The target is general stress protein from Bacillus.

Target sequence: MNRAESIKIGEKSMTLKNLIELYRLCRSAQHQLYICTKKTMCKIKDLLELEMFRMSNREKECLIVIEGKEAETLIRKAKSIVYQTNVQ

Starting antibody Fv, numbered sequentially along each chain: VH: EVQLQQSGPGLVKPSQTLSLTCAISGDSVNGLIIGRNWIRQSPSRGLEWLGRTYYFKRWYNDYAVSVKSRITINPDTSKNQFSLQLNSVTPEDTAVYYCARQAQGLGETYIGYALDVWGQGTMVTVSS VL: QAVVTQPASVSGSPGQSITISCTGTSSNIGLYDYVSWYQQHPGKAPKLIIYEVSERPSGISYRFSGSKSGNTASLTISGLQAEDEANYYCSSYASGISFGGGTKVTVL

Predicted starting complex, target first:
């Protein structure tokens, strides 16, 4: 069953590293990544779209949306990427 | 302040369709990935999640396996409401029915899959 | 068949602490942090008191705390008061929301 799942992330989590890892996660699982702000909904088709979003964005929070049959599993992994991560 | 107000008949005959409505204030039913849920409660089964609808480019539905063949949850953006239809009811469907919100949108407190706002409840009796 | 299980009742004296368990499996509570707790007084709708294992919504007393270890989540009510007498439900999420059978808390 196709699903859309989301996680809200703040300015500190919108790093280039995190966004690239989110993109790679979704691409490798053949799931679609969207980044939504108050002003825009960007369908992230490739790394160029991701970089253009990152450079043009002025919002302090966004909603990461993953769409696909395994979205529930991927959003949990996305949360691990953006919040947990290199803590040690 | 988000509030949910329920309406619908409290008595339904066996084999007919149970229909309930949940009106939303302080929020939009088509808010981005905000779950619009129905839950019921009876002495024999306790609290039971029935399903949800949510909006992202289109409407998505998730229904509990136990009712999946009989349930429909529909949004109504013009009235800012969402409804429950449960077909072919039996006395085992007698319960208090609740609508509830699961907030994940921008500008909202992220609560994952928790149900942060509930309607007042509607007692539905299925009896001849 | 409840996916997660709770004790039927727990009791305590005013001012004491009580703990309610919610035991699931490695596929739900052991895997995800989507555990919530609800308080329900007679005739009222459930009220969210804990989400994501340990987070309190605005307006919920810090006497309520949550944790998990392995496949078991716990709700602790410290400084027990008469108004805490209610039914308490845990829930987990794994491809849908599952509620525990509820725990009646009695204040002695």
């Amino acid at each position: 069953m196709n699903r859309a799942e989301s996680i809200k992330i703040g300015e500190k989590s919108m790093t280039l590293k995190n966004l690239i890892e989110l993109y790679r996660l979704c691409r490798s699982a053949q799931h679609q990544l969207y980044i939504c702000t108050k002003k825009t909904m960007c369908k992230i088709k490739d790394l160029l779209e991701l970089e253009m979003f990152r450079m043009s964005n002025r919002e302090k929070e966004c909603l990461i949306v993953i769409e696909g049959k395994e979205a529930e599993t991927l959003i949990r992994k996305a949360k691990s990427i953006v919040y947990q991560t290199n803590v040690q | 302040e988000v509030q949910l107000q329920q309406s619908g008949p409290g008595l339904v005959k066996p084999s007919q369709t149970l229909s309930l409505t949940c009106a939303i204030s302080g929020d939009s039913v088509n808010g981005l990935i905000i779950g619009r849920n129905w839950i019921r409660q009876s002495p024999s089964r306790g609290l039971e999640w029935l399903g949800r609808t949510y909006y992202f480019k289109r409407w998505y539905n998730d229904y509990a396996v136990s009712v999946k063949s009989r349930i429909t949850i529909n949004p109504d953006t013009s009235k800012n409401q969402f409804s429950l239809q449960l077909n072919s009811v039996t006395p085992e469907d007698t319960a208090v029915y609740y609508c509830a919100r699961q907030a994940q949108g921008l500008g909202e407190t992220y609560i994952g899959y928790a149900l942060d706002v509930w309607g007042q409840g509607t007692m539905v009796t299925v009896s001849s | 068949q409840a996916v997660v299980t709770q004790p039927a009742s727990v009791s305590g004296s005013p001012g004491q602490s009580i703990t309610i368990s919610c035991t699931g499996t490695s596929s739900n509570i052991g895997l995800y942090d989507y555990v919530s707790w609800y308080q329900q007084h007679p005739g009222k709708a459930p009220k969210l008191i804990i989400y994501e294992v340990s987070e309190r919504p605005s307006g919920i007393s810090y006497r309520f705390s949550g944790s998990k270890s392995g496949n078991t989540a716990s709700l602790t009510i410290s400084g027990l008061q008469a108004e805490d007498e209610a039914n308490y439900y845990c829930s987990s999420y794994a491809s849908g929301i599952s509620f525990g059978g509820g725990t009646k808390v009695t204040v002695l």

All structures and binding outcomes here are computed, with no measurements behind them.

Predicted binding after heavy-chain Y54→P, in CDR-H2, deteriorates sharply. The tyrosine rests against target A4 and hydrogen-bonds to its backbone. Proline cannot donate that bond and may distort the loop, but this design has no reliable pose to check.

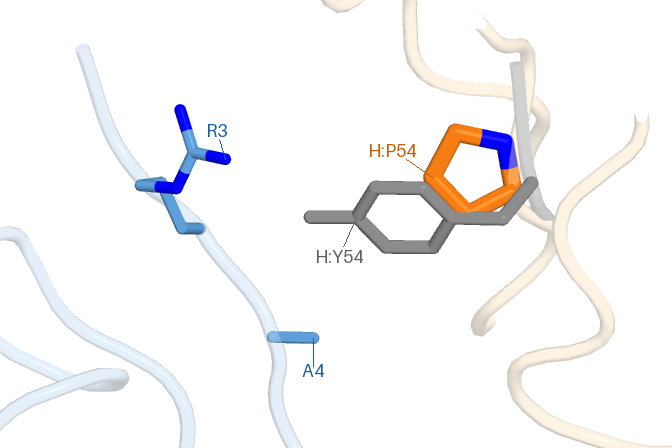
Heavy-chain Y54→P near target R3 and A4, with the old side chain gray, the new one orange and target residues blue. The close-ups each come from a single predicted structure, whose polar contacts are dashed; the text follows the consensus of the predictions, so the two can differ.

The design containing heavy-chain R52→Y and light-chain Y32→W is predicted to bind more loosely. In CDR-H2, the tyrosine gives up arginine's salt bridge to target E5. In CDR-L1, the tryptophan keeps contact with target R76 and reaches K79. Either substitution could be responsible.

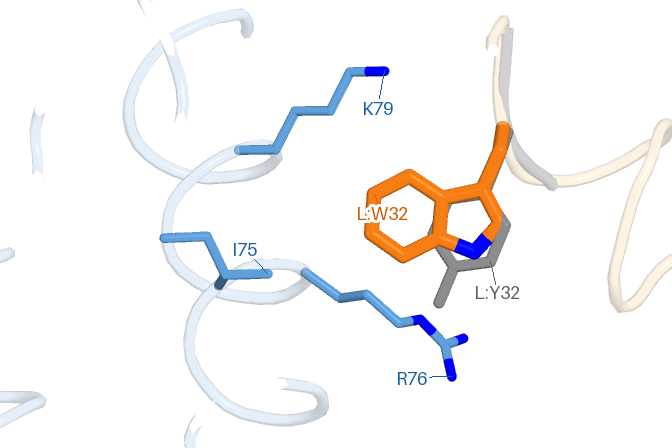
Light-chain Y32→W near target I75, R76 and K79, with the old binder overlaid on the new pose.

The short version for heavy-chain F56→M, in CDR-H2: worse predicted binding. Methionine touches the same target residues, A4, Y34, M41 and V65, but a rigid ring probably fills this patch better. Contacts shift elsewhere too, including lost salt bridges to target E67 and K79.

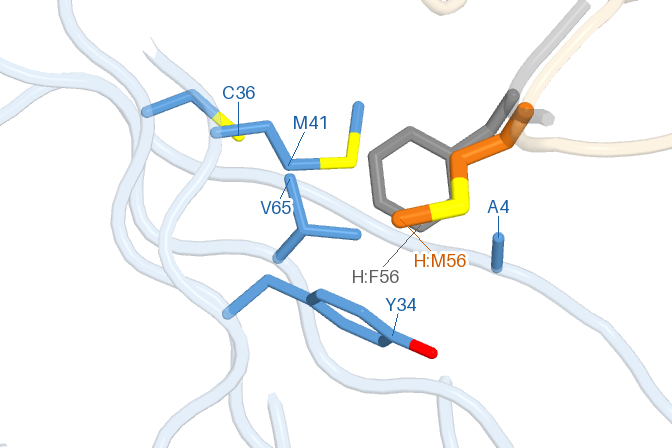
Heavy-chain F56→M among target A4, Y34, M41 and V65.

Modelled binding after heavy-chain L32→M and Y60→D deteriorates greatly. In the incumbent, L32 of CDR-H1 meets target C36, while Y60 of CDR-H2 covers target N2, R3 and A4 and hydrogen-bonds to E67. Aspartate might repel that glutamate, though the new pose is too uncertain to say.

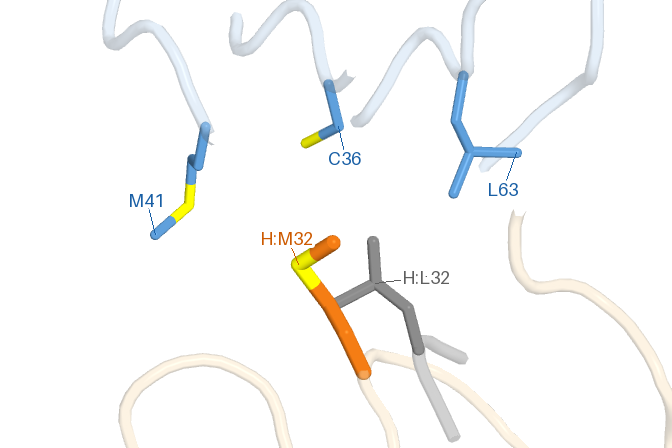
Heavy-chain L32→M near target C36, M41 and L63.

The design containing heavy-chain F56→Y and K57→Y is predicted to bind far more loosely. It adds a hydroxyl to a largely hydrophobic patch and removes the CDR-H2 charge that pairs with target E67. Both are plausible costs, but no trustworthy pose emerges.

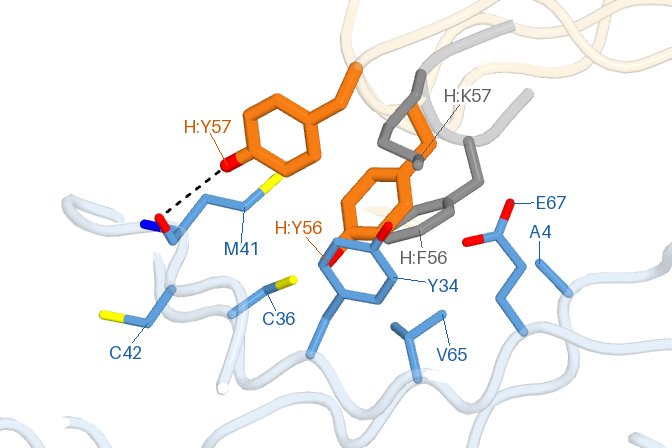
Heavy-chain F56→Y and K57→Y near target Y34, M41, V65 and E67.

For heavy-chain K57→R, the short version is better predicted binding. Arginine keeps lysine's hydrogen bond and packing with target Y34 and its salt bridge to E67, and here also touches M41. Its broad, flat guanidinium may suit the neighbouring ring and carboxylate better. This design becomes the incumbent.

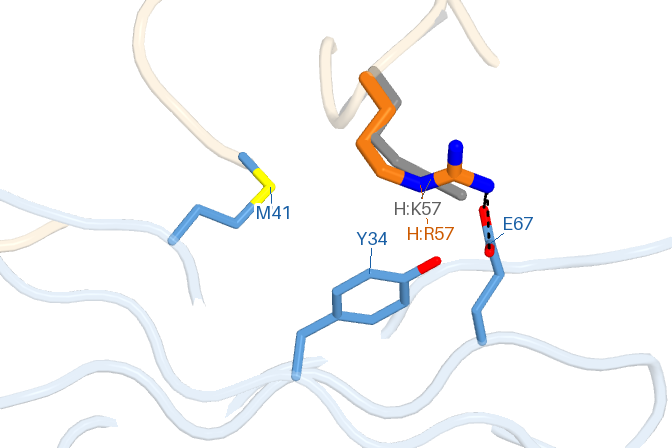
Heavy-chain K57→R beside target Y34, M41 and E67.

Predicted binding after heavy-chain Y60→H deteriorates. Histidine only grazes target N2, A4 and E67, losing tyrosine's close packing and its hydrogen bond to E67. The smaller ring probably lacks the reach for both jobs.

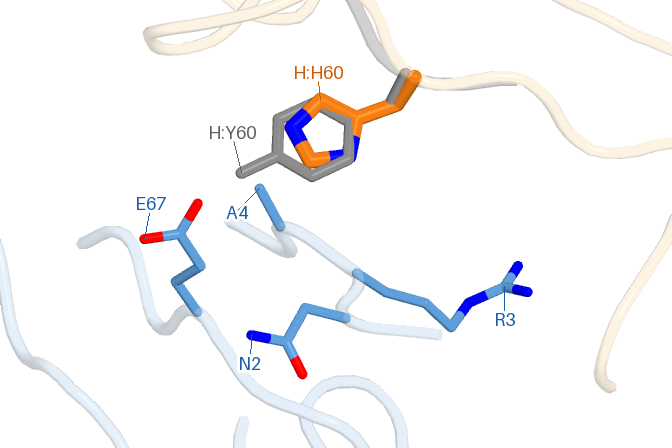
Heavy-chain Y60→H near target N2, R3, A4 and E67.

The design containing light-chain L31→A is expected to bind about as tightly as the incumbent. This CDR-L1 leucine only brushes target R76, so alanine apparently loses little by falling out of contact. The incumbent keeps leucine.

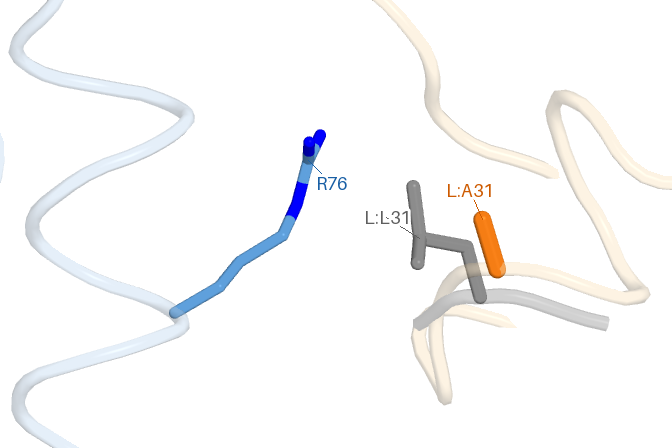
Light-chain L31→A beside target R76.

The short version for heavy-chain I111→N with light-chain Y32→K: better predicted binding. In CDR-H3, isoleucine has no lasting contact, whereas asparagine lies against target I7 and hydrogen-bonds to the K8 backbone. In CDR-L1, lysine retains packing on target R76, despite their like charges, and adds a salt bridge to E72. Light-chain Y34 also gains a hydrogen bond to target E72 and contact with R76. Both sites gain polar partners, so neither gets sole credit, and both substitutions carry forward.

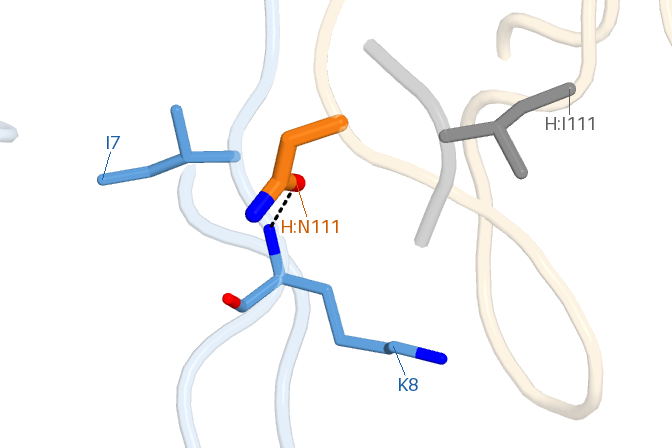
Heavy-chain I111→N near target I7 and K8, with the old binder overlaid on the new pose.

Computed binding after heavy-chain Y113→H, in CDR-H3, improves. Tyrosine packs against target E5 and hydrogen-bonds to it, while histidine hardly reaches it. That glutamate gains a hydrogen bond from light-chain Y93 and loses its salt bridge with heavy-chain R52, and heavy-chain N111 settles against target K8. These trades do not clearly explain the gain. H113 joins the incumbent.

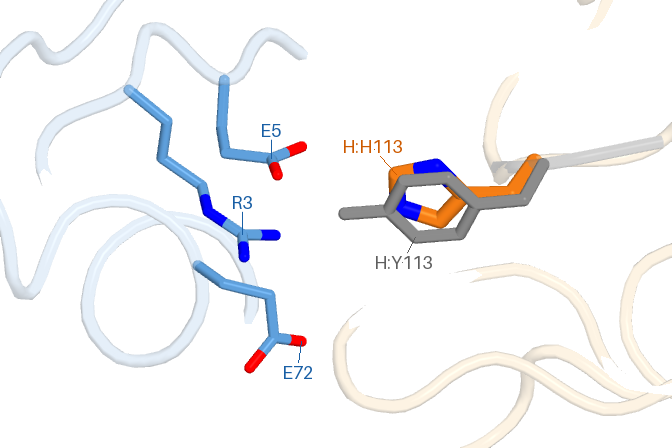
Heavy-chain Y113→H near target R3, E5 and E72.

The design containing heavy-chain H113→G is predicted to bind much more loosely. Only a glancing contact with target E5 disappears directly, but heavy-chain T109 loses its hydrogen bonds to target K8, and heavy-chain N111 leaves target I7. A ring at 113 may support a loop shape that flexible glycine cannot hold.

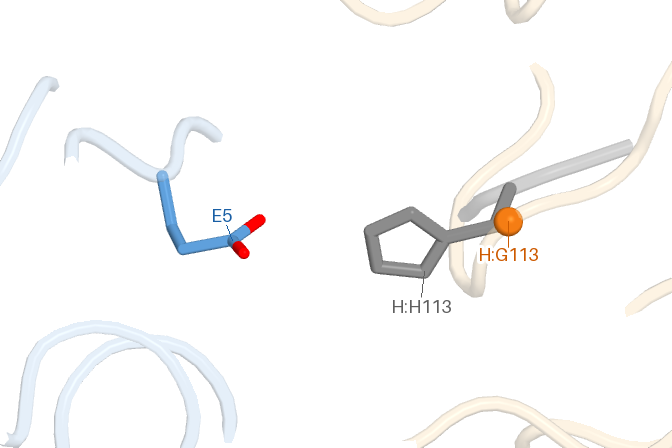
Heavy-chain H113→G beside target E5.

For heavy-chain G105→L with light-chain L31→T, the prediction is worse binding. The new CDR-H3 leucine makes a backbone hydrogen bond to target K8, but its neighbours G107 and T109 lose their bonds to that residue. The light-chain threonine still skims target R76. Since alanine is tolerated there, a disturbed CDR-H3 seems the likelier cause.

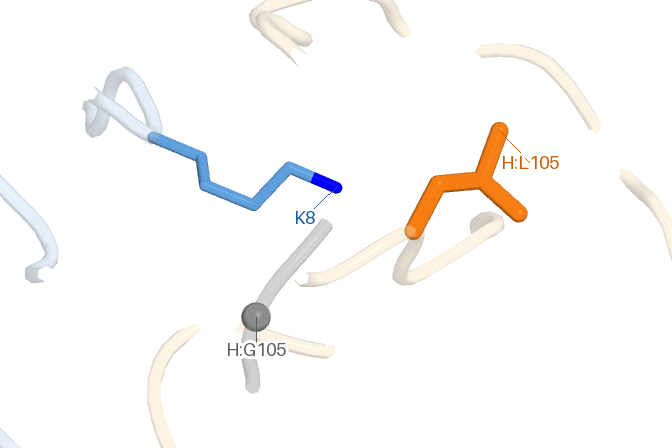
Heavy-chain G105→L near target K8, with the old binder overlaid on the new pose.

Predicted binding after heavy-chain Y54→N and G107→A deteriorates markedly. Asparagine loses tyrosine's hold on target A4, and alanine loses glycine's backbone hydrogen bonds to target K8 and E61. Shorter reach in CDR-H2 and an extra methyl in a close-fitting CDR-H3 could each contribute.

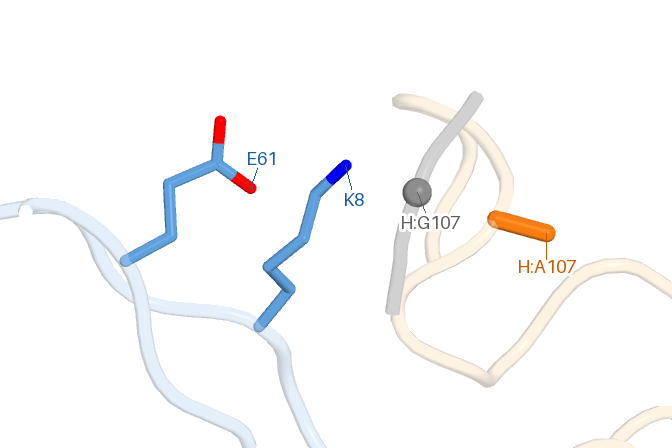
Heavy-chain G107→A near target K8 and E61.

The design containing heavy-chain R57→K and N111→S is expected to bind far more loosely. Lysine still engages target Y34 and E67 and touches M41, although the earlier comparison favors arginine. Serine, perhaps too short, loses asparagine's contacts with target I7 and K8, and heavy-chain G107 and T109 also lose their bonds to K8.

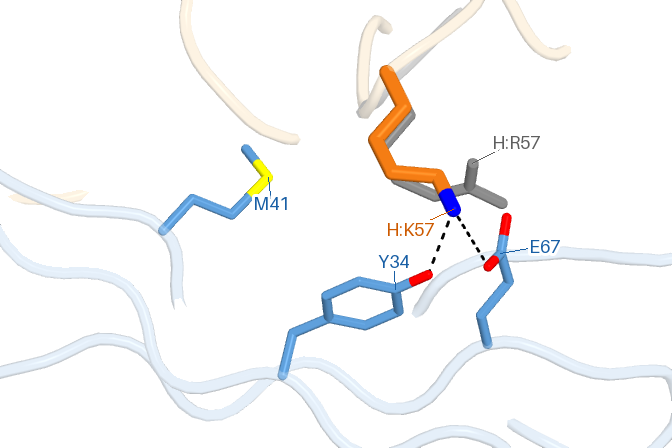
Heavy-chain R57→K beside target Y34, M41 and E67.

The short version for heavy-chain T109→S with light-chain Y34→F: much worse predicted binding. In CDR-H3, threonine's hydrogen bonds to target K8 give way to faint contact, perhaps because its methyl helps orient the residue. In CDR-L1, phenylalanine stays against target R76 but lacks the hydroxyl that bonds to E72. Both conservative substitutions thus cost hydrogen bonds.

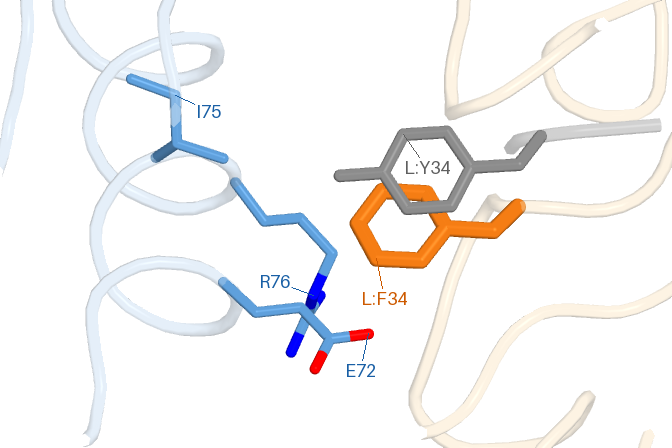
Light-chain Y34→F near target E72, I75 and R76.

Modelled binding after heavy-chain Y60→W and G105→P deteriorates steeply. Tryptophan lies against target N2, R3 and E67 without tyrosine's hydrogen bond. Proline loses glycine's slight contacts and may reshape CDR-H3, which sheds contacts with target I7, K8 and E61.

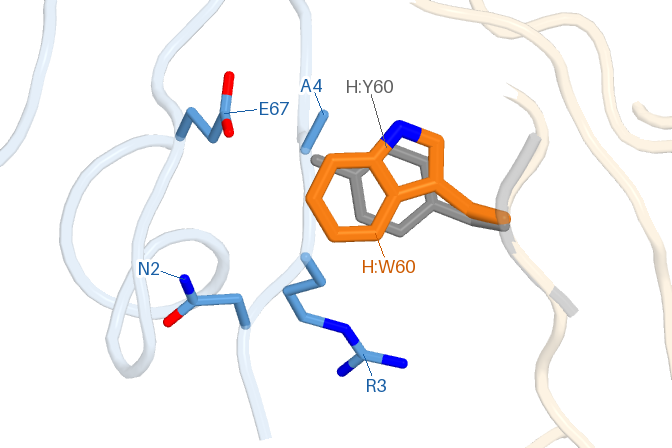
Heavy-chain Y60→W near target N2, R3, A4 and E67.

The design containing heavy-chain Y54→W and light-chain Y93→L is predicted to bind far more loosely. Tryptophan still covers target A4 but drops the backbone hydrogen bond, and the CDR-L3 leucine cannot replace tyrosine's bonds to target R3 and E5. CDR-H3 also loses bonds to target K8. Hydrophobic bulk seems insufficient at one or both sites.

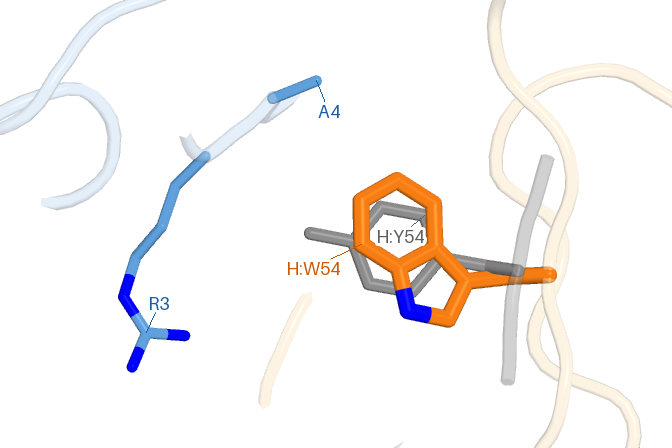
Heavy-chain Y54→W near target R3 and A4.

The best design overall carries heavy-chain K57→R, I111→N and Y113→H with light-chain Y32→K. It is predicted to bind far better than the start, with a confidently modelled interface.

Final sequence: VH: EVQLQQSGPGLVKPSQTLSLTCAISGDSVNGLIIGRNWIRQSPSRGLEWLGRTYYFRRWYNDYAVSVKSRITINPDTSKNQFSLQLNSVTPEDTAVYYCARQAQGLGETYNGHALDVWGQGTMVTVSS VL: QAVVTQPASVSGSPGQSITISCTGTSSNIGLKDYVSWYQQHPGKAPKLIIYEVSERPSGISYRFSGSKSGNTASLTISGLQAEDEANYYCSSYASGISFGGGTKVTVL

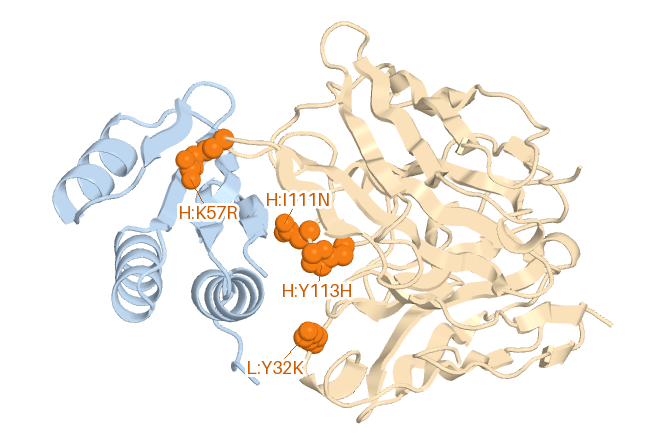
The final complex, with the target pale blue, the binder pale orange and side chains that differ from the start as orange spheres.

Against the target's strands, the predictions favor an aromatic heavy-chain CDR-H2: Y54 bonding to the target A4 backbone, F56 filling the patch around target M41 and V65, and R57 and Y60 supplying a positive charge and a hydroxyl to target E67. In CDR-H3, they favor keeping L106 against target L63, with G107, T109 and N111 hydrogen-bonding to target K8 and histidine at 113. On the helix, the favored design offers light-chain K32 and Y34 to target E72 and light-chain E52 to target K79, while light-chain Y93 bonds to target R3 and E5 nearby.

The predictions argue against proline at heavy-chain 54, methionine at 56, histidine at 60 and glycine at 113. Paired substitutions also suggest, less directly, leaving heavy-chain G105 and G107 small and keeping the hydrogen-bonding tyrosines of the final interface.